Substitutions in a minibinder against a GrpB family protein

The target was a GrpB family protein from Bacillales.

Target sequence: MGYEVTLVPYDPDWAVQYEREKEVLRSVLGEAALAIEHIGSTSVEGLCAKPILDLAVGVGELSHADAFVAPLEGIGYIYVPKPEFPARRFFRKGEWRKGTHHLHVYELGSAEWRDQLRFRDALRERRELLREYAELKERLAGLYADDRVQYTEAKAPFIQAVLASPGSI

Starting binder sequence: VAKFSKKELELLDEFLDDIEEYGVTLKHVRRFFRRHRDDFSSPEQAKAGRRLILKARKRYADSPSSSSR

Co-folded model of the target and the binder:
């Protein structure tokens, strides 16, 4: 059994969409949103990706995100409980497989916050890693076009190698 | 087992994102399938779904670390 793999070429409009969403988020979340970052594959120029913008919002205490539920609903985000991940809150905008935004709330400076940025920054800073990951994703999407499970499993060695490196590959 | 319904595929697809983004642990897998037990059409479908998730996470570290990749 397999799921269809979704992968599109990098779209420079993703950075524009992020900046627009960041300004909206600043206006509706106020001072409790201490930082907003573009994360995930759409945040890396030149990297093919599933076309969903991932945003990270840093807060002083994770419980502050409880006050975000109503303002975020006002701009189209739905809170999705994930009690198995107690160190973050998750919101999404758009329907399944047609979603446009995923918003992740972490305590600013937490391990979870730093890990999100570490993977992004490694790919932004190391052109050879970016090239390797993009080529890997395209090859695996071709091999496993209808097998999301094998696609996800086969990416693990690259992802784990990058995350295991302290600040470099 | 029968083909997964749209609802079941949505649950599994979202959890596959979590695997790539967070490095899902075995504890996370157990809690996820416990929480969603009634969202699968049968115990057999839930077992099939869990088997797929365990396959997908097999080479990811047991870590709460996250990356949207």
């Amino acid at each position: 059994m397999g799921y269809e793999v979704t992968l599109v070429p990098y779209d420079p409009d993703w950075a524009v969409q992020y900046e627009r969403e960041k300004e909206v988020l600043r206006s509706v979340l106020g001072e409790a949103a201490l930082a907003i970052e573009h994360i995930g594959s759409t945040s890396v120029e030149g990297l093919c990706a599933k076309p969903i913008l991932d945003l990270a919002v840093g807060v002083g205490e994770l419980s502050h995100a409880d006050a975000f539920v109503a303002p975020l609903e006002g701009i189209g985000y739905i809170y999705v409980p994930k009690p198995e991940f107690p160190a973050r809150r998750f919101f999404r905008k758009g329907e399944w497989r047609k979603g446009t935004h995923h918003l992740h709330v972490y305590e600013l400076g937490s391990a979870e916050w730093r890990d999100q940025l570490r993977f992004r920054d490694a790919l932004r800073e190391r052109r050879e890693l970016l090239r390797e990951y993009a080529e890997l994703k395209e090859r695996l999407a071709g091999l496993y076009a209808d097998d999301r499970v094998q696609y996800t499993e086969a990416k693990a060695p690259f992802i784990q190698a990058v995350l295991a490196s302290p600040g470099s590959i | 087992v029968a083909k997964f319904s749209k609802k079941e595929l949505e649950l599994l697809d979202e959890f596959l994102d979590d695997i790539e983004e967070y490095g899902v642990t075995l504890k996370h897998v157990r809690r996820f399938f416990r929480r969603h037990r009634d969202d699968f059409s049968s115990p057999e479908q839930a077992k099939a779904g869990r088997r797929l998730i365990l396959k997908a996470r097999k080479r990811y570290a047991d870590s709460p670390s996250s990356s949207s990749r």

All structures and binding outcomes here were computed, and none was measured.

1. The first mutant was Leu9Met + Arg59Thr, and its predicted binding fell far below that of the starting design, which remained the incumbent (the best so far). The binder's Leu9 had rested against target Tyr3, while its Arg59 lay along target Glu153 and Pro157, forming a salt bridge with the glutamate. Short, neutral threonine cannot supply that bridge, but the mutant had no reliable placement, so the responsible substitution remained unknown.

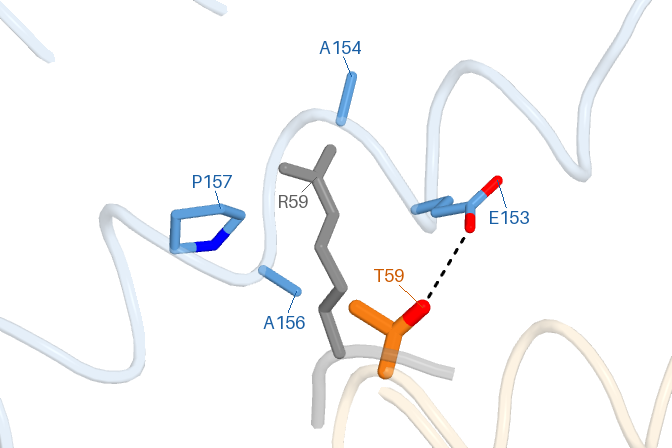
Arg59Thr near target Glu153 and Pro157, with the old side chain gray, the new one orange and target residues blue. In every panel, a dashed line is a polar contact in that particular model; the text counts only contacts that most of the models share.

2. For Phe4Leu + Arg31Met, the predicted effect on binding was about neutral, and the incumbent stayed. Binder position 4 made no lasting contact with either side chain. In helix 2, Arg31 had only grazed target Pro83 and Glu84, whereas methionine settled against Glu84. Both positions seemed tolerant, presumably because neither original residue contributed much.

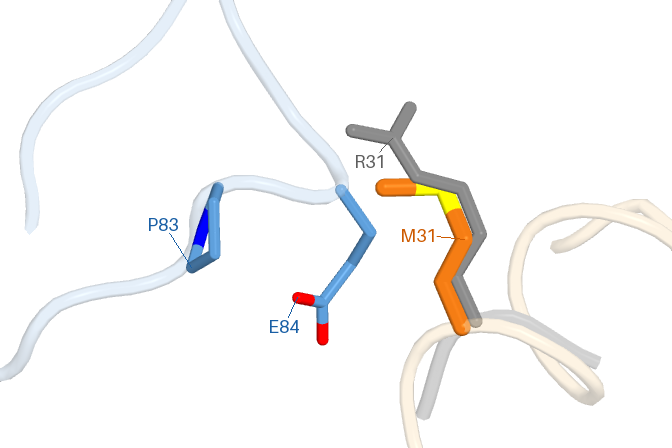
Arg31Met beside target Pro83 and Glu84.

3. With Leu12Met + Ser67Trp, binding would probably be severely compromised, and the mutant was discarded. Leu12, in the binder's first helix, had leaned on target Tyr3, while Ser67 in the tail had no stable partner. Flexible methionine may have fitted less well, or bulky tryptophan may have interfered, but no dependable complex emerged to distinguish these possibilities.

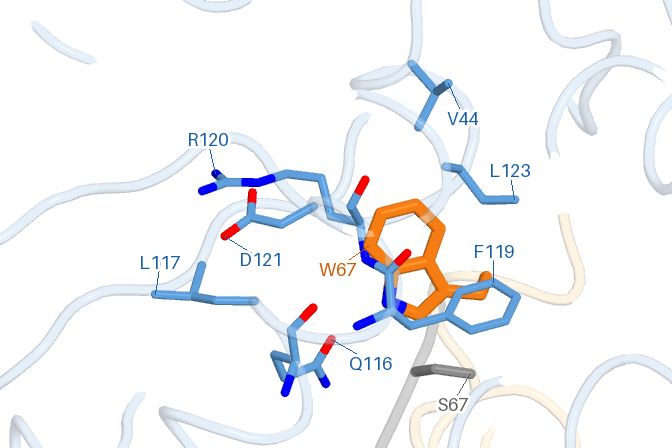
Ser67Trp, overlaid on the earlier design's pose, near target Gln116, Phe119 and Arg120.

4. The Glu21Gln + His28Gln + Arg35Tyr mutant was predicted to engage the target more strongly and became the incumbent. The binder's Glu21 had sat near another negative charge, target Asp54; glutamine removed that charge and hydrogen-bonded to target Gln116. In helix 2, Gln28 kept histidine's hydrogen bond to the backbone of target Glu84 but lost contact with Phe85. Tyr35 gave up arginine's salt bridge to Glu84 and lay against target Pro81 as well as Pro83. Relieved repulsion and aromatic packing on prolines were both plausible benefits, though neither was tested alone.

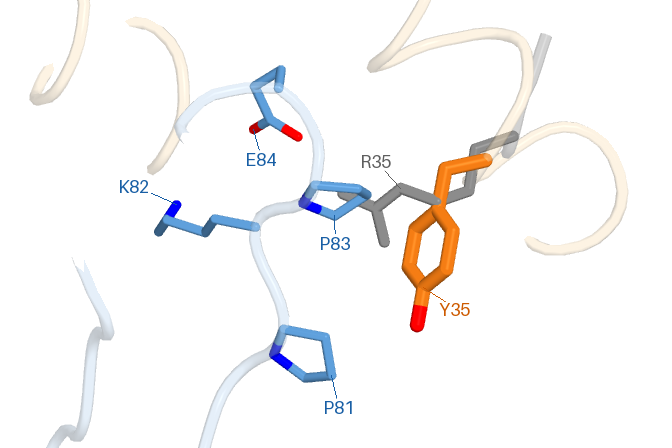
Arg35Tyr beside target Pro81, Pro83 and Glu84.

5. Next came Glu20Leu + Val24Tyr + Ala56Lys, for which predicted binding worsened sharply, leaving the incumbent in place. The binder's Glu20 had formed salt bridges with target Arg148 and Lys155 and a hydrogen bond with Thr152, none of which a leucine side chain can make. Val24 had touched target Phe85, and Ala56 had sat against target Val149 and Thr152, so larger residues risked crowding. The mutant could not be placed with confidence, and any of these changes might have been responsible.

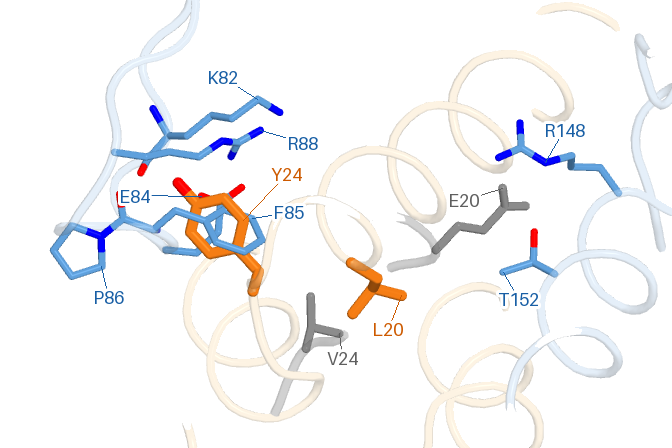
Val24Tyr and Glu20Leu, overlaid on the earlier design's pose, with target Phe85, Arg148 and Thr152.

6. Gly23Trp + Phe32Ser + Leu52Met was computed to be highly unfavorable for binding and was dropped. The binder's Gly23 had skimmed target Phe85, Phe32 had contacted target Glu84, and Leu52 had contacted target Val149. No trustworthy arrangement was found. Tryptophan may have strained the loop after helix 1, and replacing phenylalanine with serine may have weakened the packing between the binder's helices.

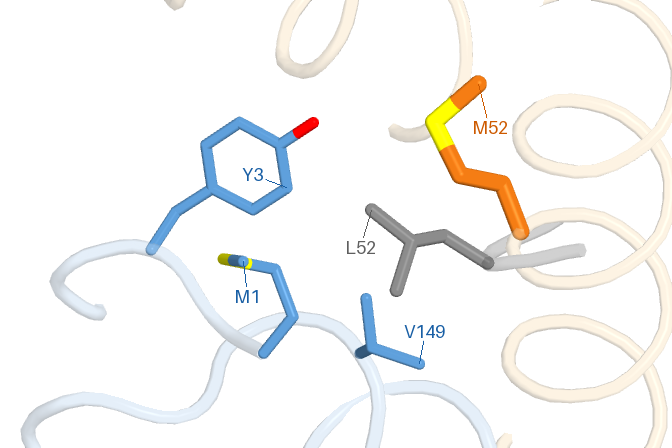
Leu52Met, overlaid on the earlier design's pose, near target Met1, Tyr3 and Val149.

7. Making Leu52Phe + Ser65Arg would probably weaken binding, so the incumbent was kept. In helix 3, Phe52 retained leucine's contact with target Val149 and also reached Met1. Arg65 brushed target Arg118 and Leu163, where serine had made no persistent contact. However, binder Ile19 lost its packing on target Thr152, and binder Tyr22 lost its hydrogen bond to target His104. Gains at the edge apparently came at the expense of the central fit.

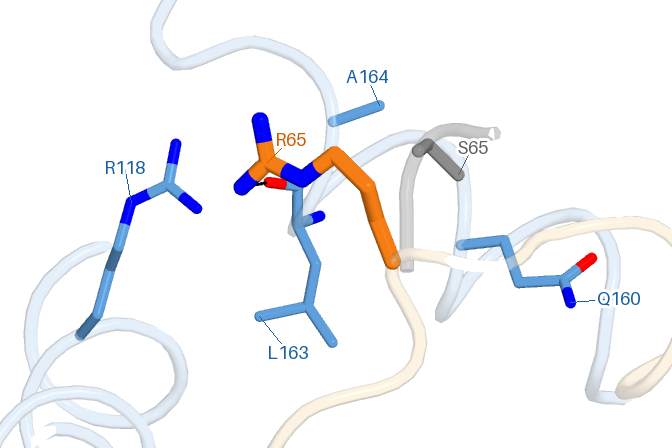
Ser65Arg near target Arg118 and Leu163.

8. The Asp13Tyr + Glu20Leu + Phe32Met mutant engaged the target far less strongly in the prediction and was set aside. Binder Asp13 had paired with target Lys50 and Arg148, and binder Glu20 with Arg148 and Lys155. Removing both acids from this basic patch was a likely reason that no credible complex formed, although the loss of Phe32's ring beside target Glu84 could have contributed.

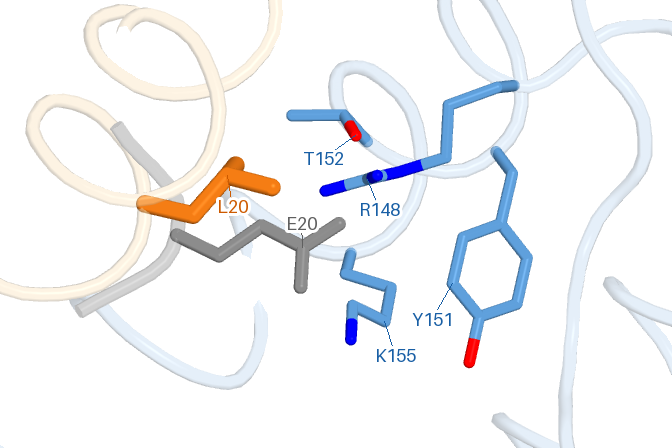
Glu20Leu, overlaid on the earlier design's pose, with target Arg148, Thr152 and Lys155.

9. Leu9Ala + Phe15Tyr + Ala56Glu followed, and predicted binding dropped steeply, so the incumbent stood. The binder's Leu9 had packed against target Tyr3 and Trp96, Phe15 against Glu84, and Ala56 against Val149 and Thr152. Alanine offered less surface to the aromatic rings, tyrosine added a hydroxyl, and glutamate brought bulk and charge into a close contact. Without a reliable placement, each remained only a possible cause.

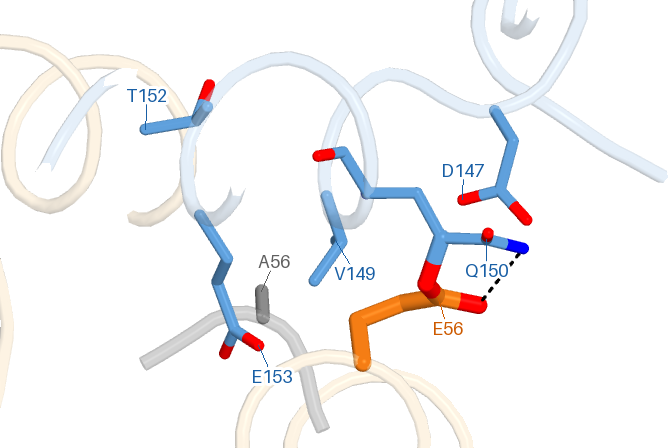
Ala56Glu near target Val149, Thr152 and Glu153.

10. For Ala2Gln + Gln28Leu + Lys55Tyr, the computed effect was strongly unfavorable, and nothing was carried forward. Binder position 2 still had no regular partner. Leu28 touched target Phe85 but could not reproduce glutamine's hydrogen bond to the Glu84 backbone, and Tyr55 lost lysine's contact with target Val149. The binder shifted, breaking the hydrogen bond from its Glu20 to target Thr152 and the packing of its Tyr22 on target Arg88. The few new contacts apparently did not compensate.

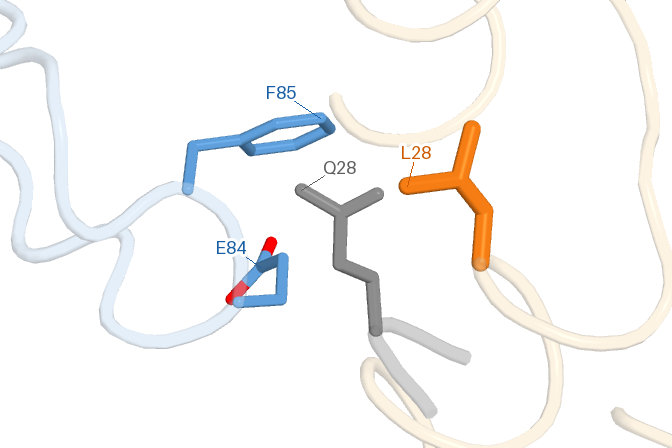
Gln28Leu beside target Glu84 and Phe85.

11. With Glu10Gln + Glu20Asn, binding would probably be weaker, and the incumbent was retained. The binder's Gln10 stayed against target Trp96 but lost the salt bridge to Arg92. Asn20 kept only a hydrogen bond to target Lys155, giving up glutamate's salt bridges and its hold on Thr152. Binder Leu16 also slipped from target Thr152 to Val149. A shorter, neutral residue at position 20 seemed a poor match for the basic patch.

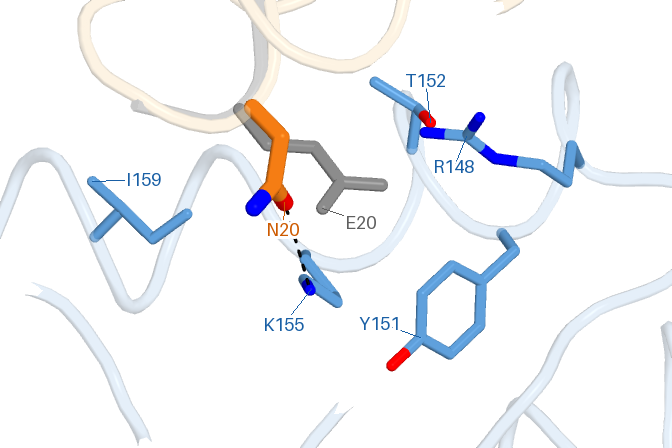
Glu20Asn with target Arg148, Thr152 and Lys155.

12. The Glu10Gln + Gly23Pro mutant was predicted to bind more strongly and took over as incumbent. Gln10 again kept target Trp96 and lost Arg92. Where glycine had skimmed target Phe85, Pro23 packed against target Leu163, and its ring may have stiffened the binder's loop. Binder Asp13 traded its salt bridge with target Lys50 for a backbone hydrogen bond to Arg148. Since mutants 11 and 12 shared Glu10Gln, their difference came from keeping Glu20, adding Pro23, or both.

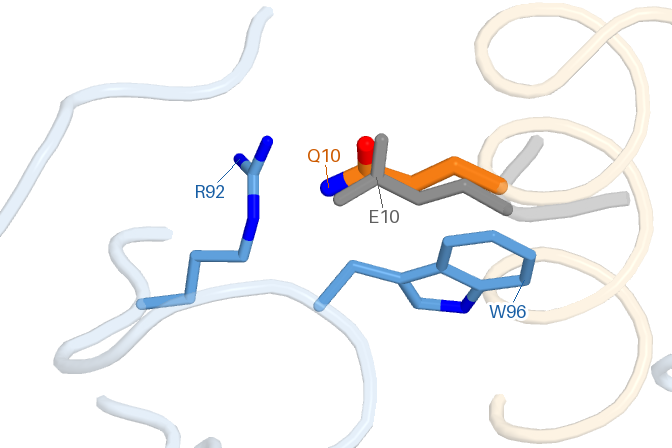
Glu10Gln beside target Arg92 and Trp96.

13. Ile19Leu + Lys58Arg was examined next, and predicted binding declined greatly, leaving the incumbent unchanged. Binder Ile19 had packed against target Thr152, whereas leucine only grazed Thr152 and Ile159. Arg58 preserved lysine's salt bridge to target Glu153 and added packing. Leucine's different branching may have loosened the fit, but these modest contact changes did not explain so large a decline.

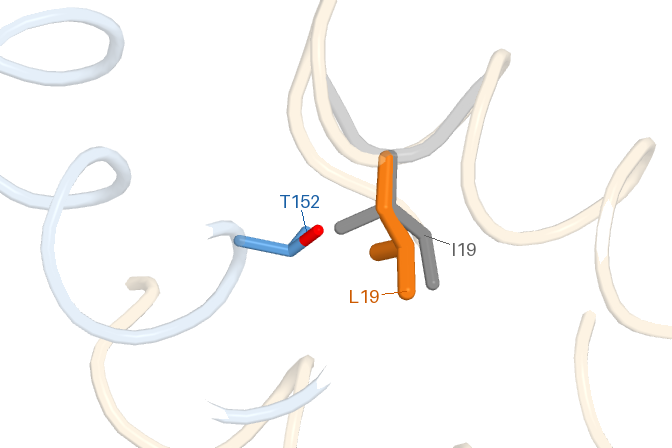
Ile19Leu beside target Thr152.

14. Glu8Asp + Asp18Glu + Glu20Asp was very unfavorable for modelled binding and was not kept. Binder position 8 made no sustained contact, and Glu18 preserved the salt bridges to target Lys82 and Arg88. Asp20 still reached target Thr152 and Lys155, but lost the Arg148 bridge and glutamate's packing along Tyr151, Thr152 and Lys155. Binder Pro23 also left target Leu163. Every charge was conserved, suggesting that side-chain length mattered, most visibly at position 20.

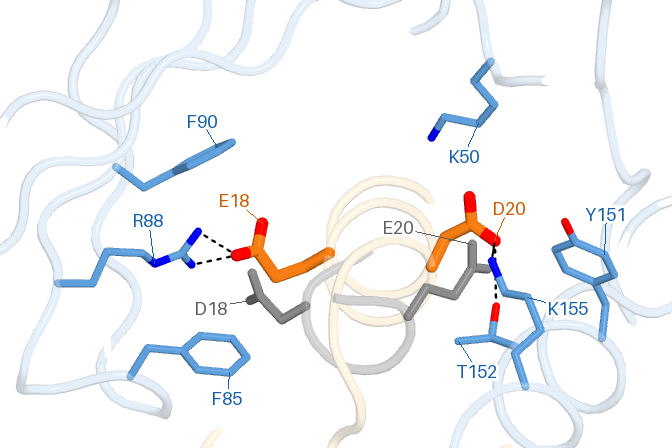
Glu20Asp and Asp18Glu with target Arg88, Thr152 and Lys155.

15. If Gln28Tyr + Phe32Leu were made, binding would probably suffer badly, so the incumbent stayed. In the binder's second helix, Gln28 had lain against target Glu84 and Phe85, and Phe32 against Glu84. Enlarging one residue while shrinking the other may have spoiled the fit to this target loop, though no dependable structure was available to show it.

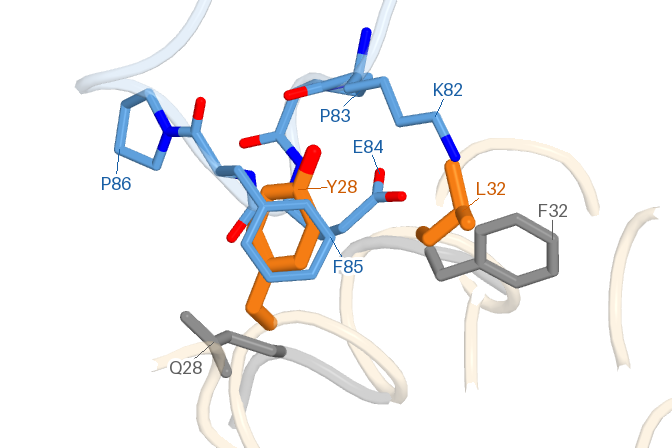
Gln28Tyr and Phe32Leu, overlaid on the earlier design's pose, beside target Glu84 and Phe85.

16. The Glu20Leu + Gln28Ser + Ala56Arg mutant was predicted to engage the target far less strongly and was rejected. Leucine again removed the binder's acid from target Arg148 and Lys155, serine offered less reach toward target Glu84 and Phe85, and arginine added bulk where alanine had met target Thr152. As with the other Glu20Leu mutants, no convincing placement emerged, though that substitution was never tested alone.

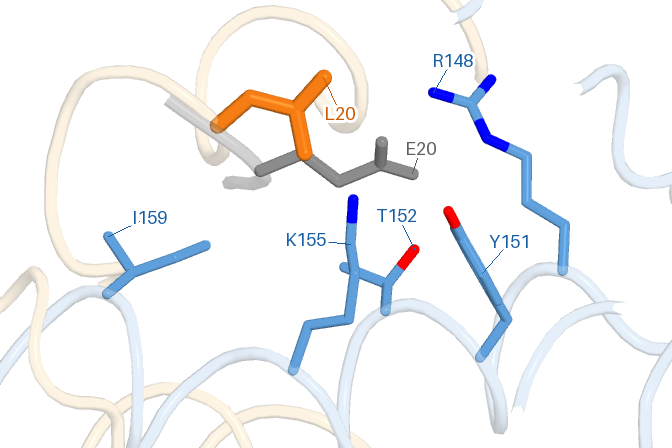
Glu20Leu, overlaid on the earlier design's pose, among target Arg148, Tyr151, Thr152 and Lys155.

The best design was mutant 12, carrying Glu10Gln + Glu21Gln + Gly23Pro + His28Gln + Arg35Tyr. Its predicted binding was far better than the starting design's, and its interface was modelled with confidence.

Final binder sequence: VAKFSKKELQLLDEFLDDIEQYPVTLKQVRRFFRYHRDDFSSPEQAKAGRRLILKARKRYADSPSSSSR

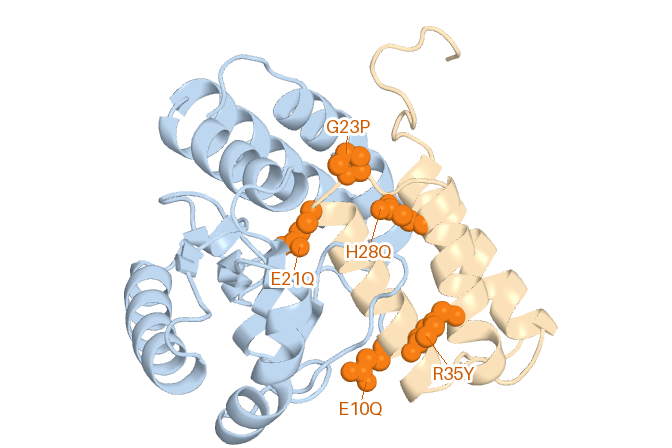
The whole final complex, with the target pale blue, the binder pale orange and side chains that differ from the start shown as orange spheres.

The predictions favored an acidic first helix facing the target's basic residues: binder Asp13, Glu14, Asp17, Asp18 and Glu20 together met target Lys50, Lys82, Arg88, Arg92, Arg148 and Lys155. Position 20 appeared to need both the charge and the length of glutamate, since every mutant that replaced it fared worse, albeit alongside other substitutions. Neutral glutamine was compatible with positions 10 and 21, the latter having initially put an acid near target Asp54.

Around these charges, the predictions favored close packing. Binder Leu9 met target Trp96, while Leu16, Ile19 and the small Ala56 met target Thr152. Binder Leu52 and Lys55 covered target Val149, and Pro23 touched target Leu163. The target loop from Pro81 to Phe85 was matched by the binder's polar Gln28 and its aromatic Phe15, Phe32 and Tyr35. The changes to avoid, judging from combined substitutions, were removing or shortening Glu20, placing large charged residues at position 56, replacing Phe32, and assuming that a chemically similar side chain would fit equally well.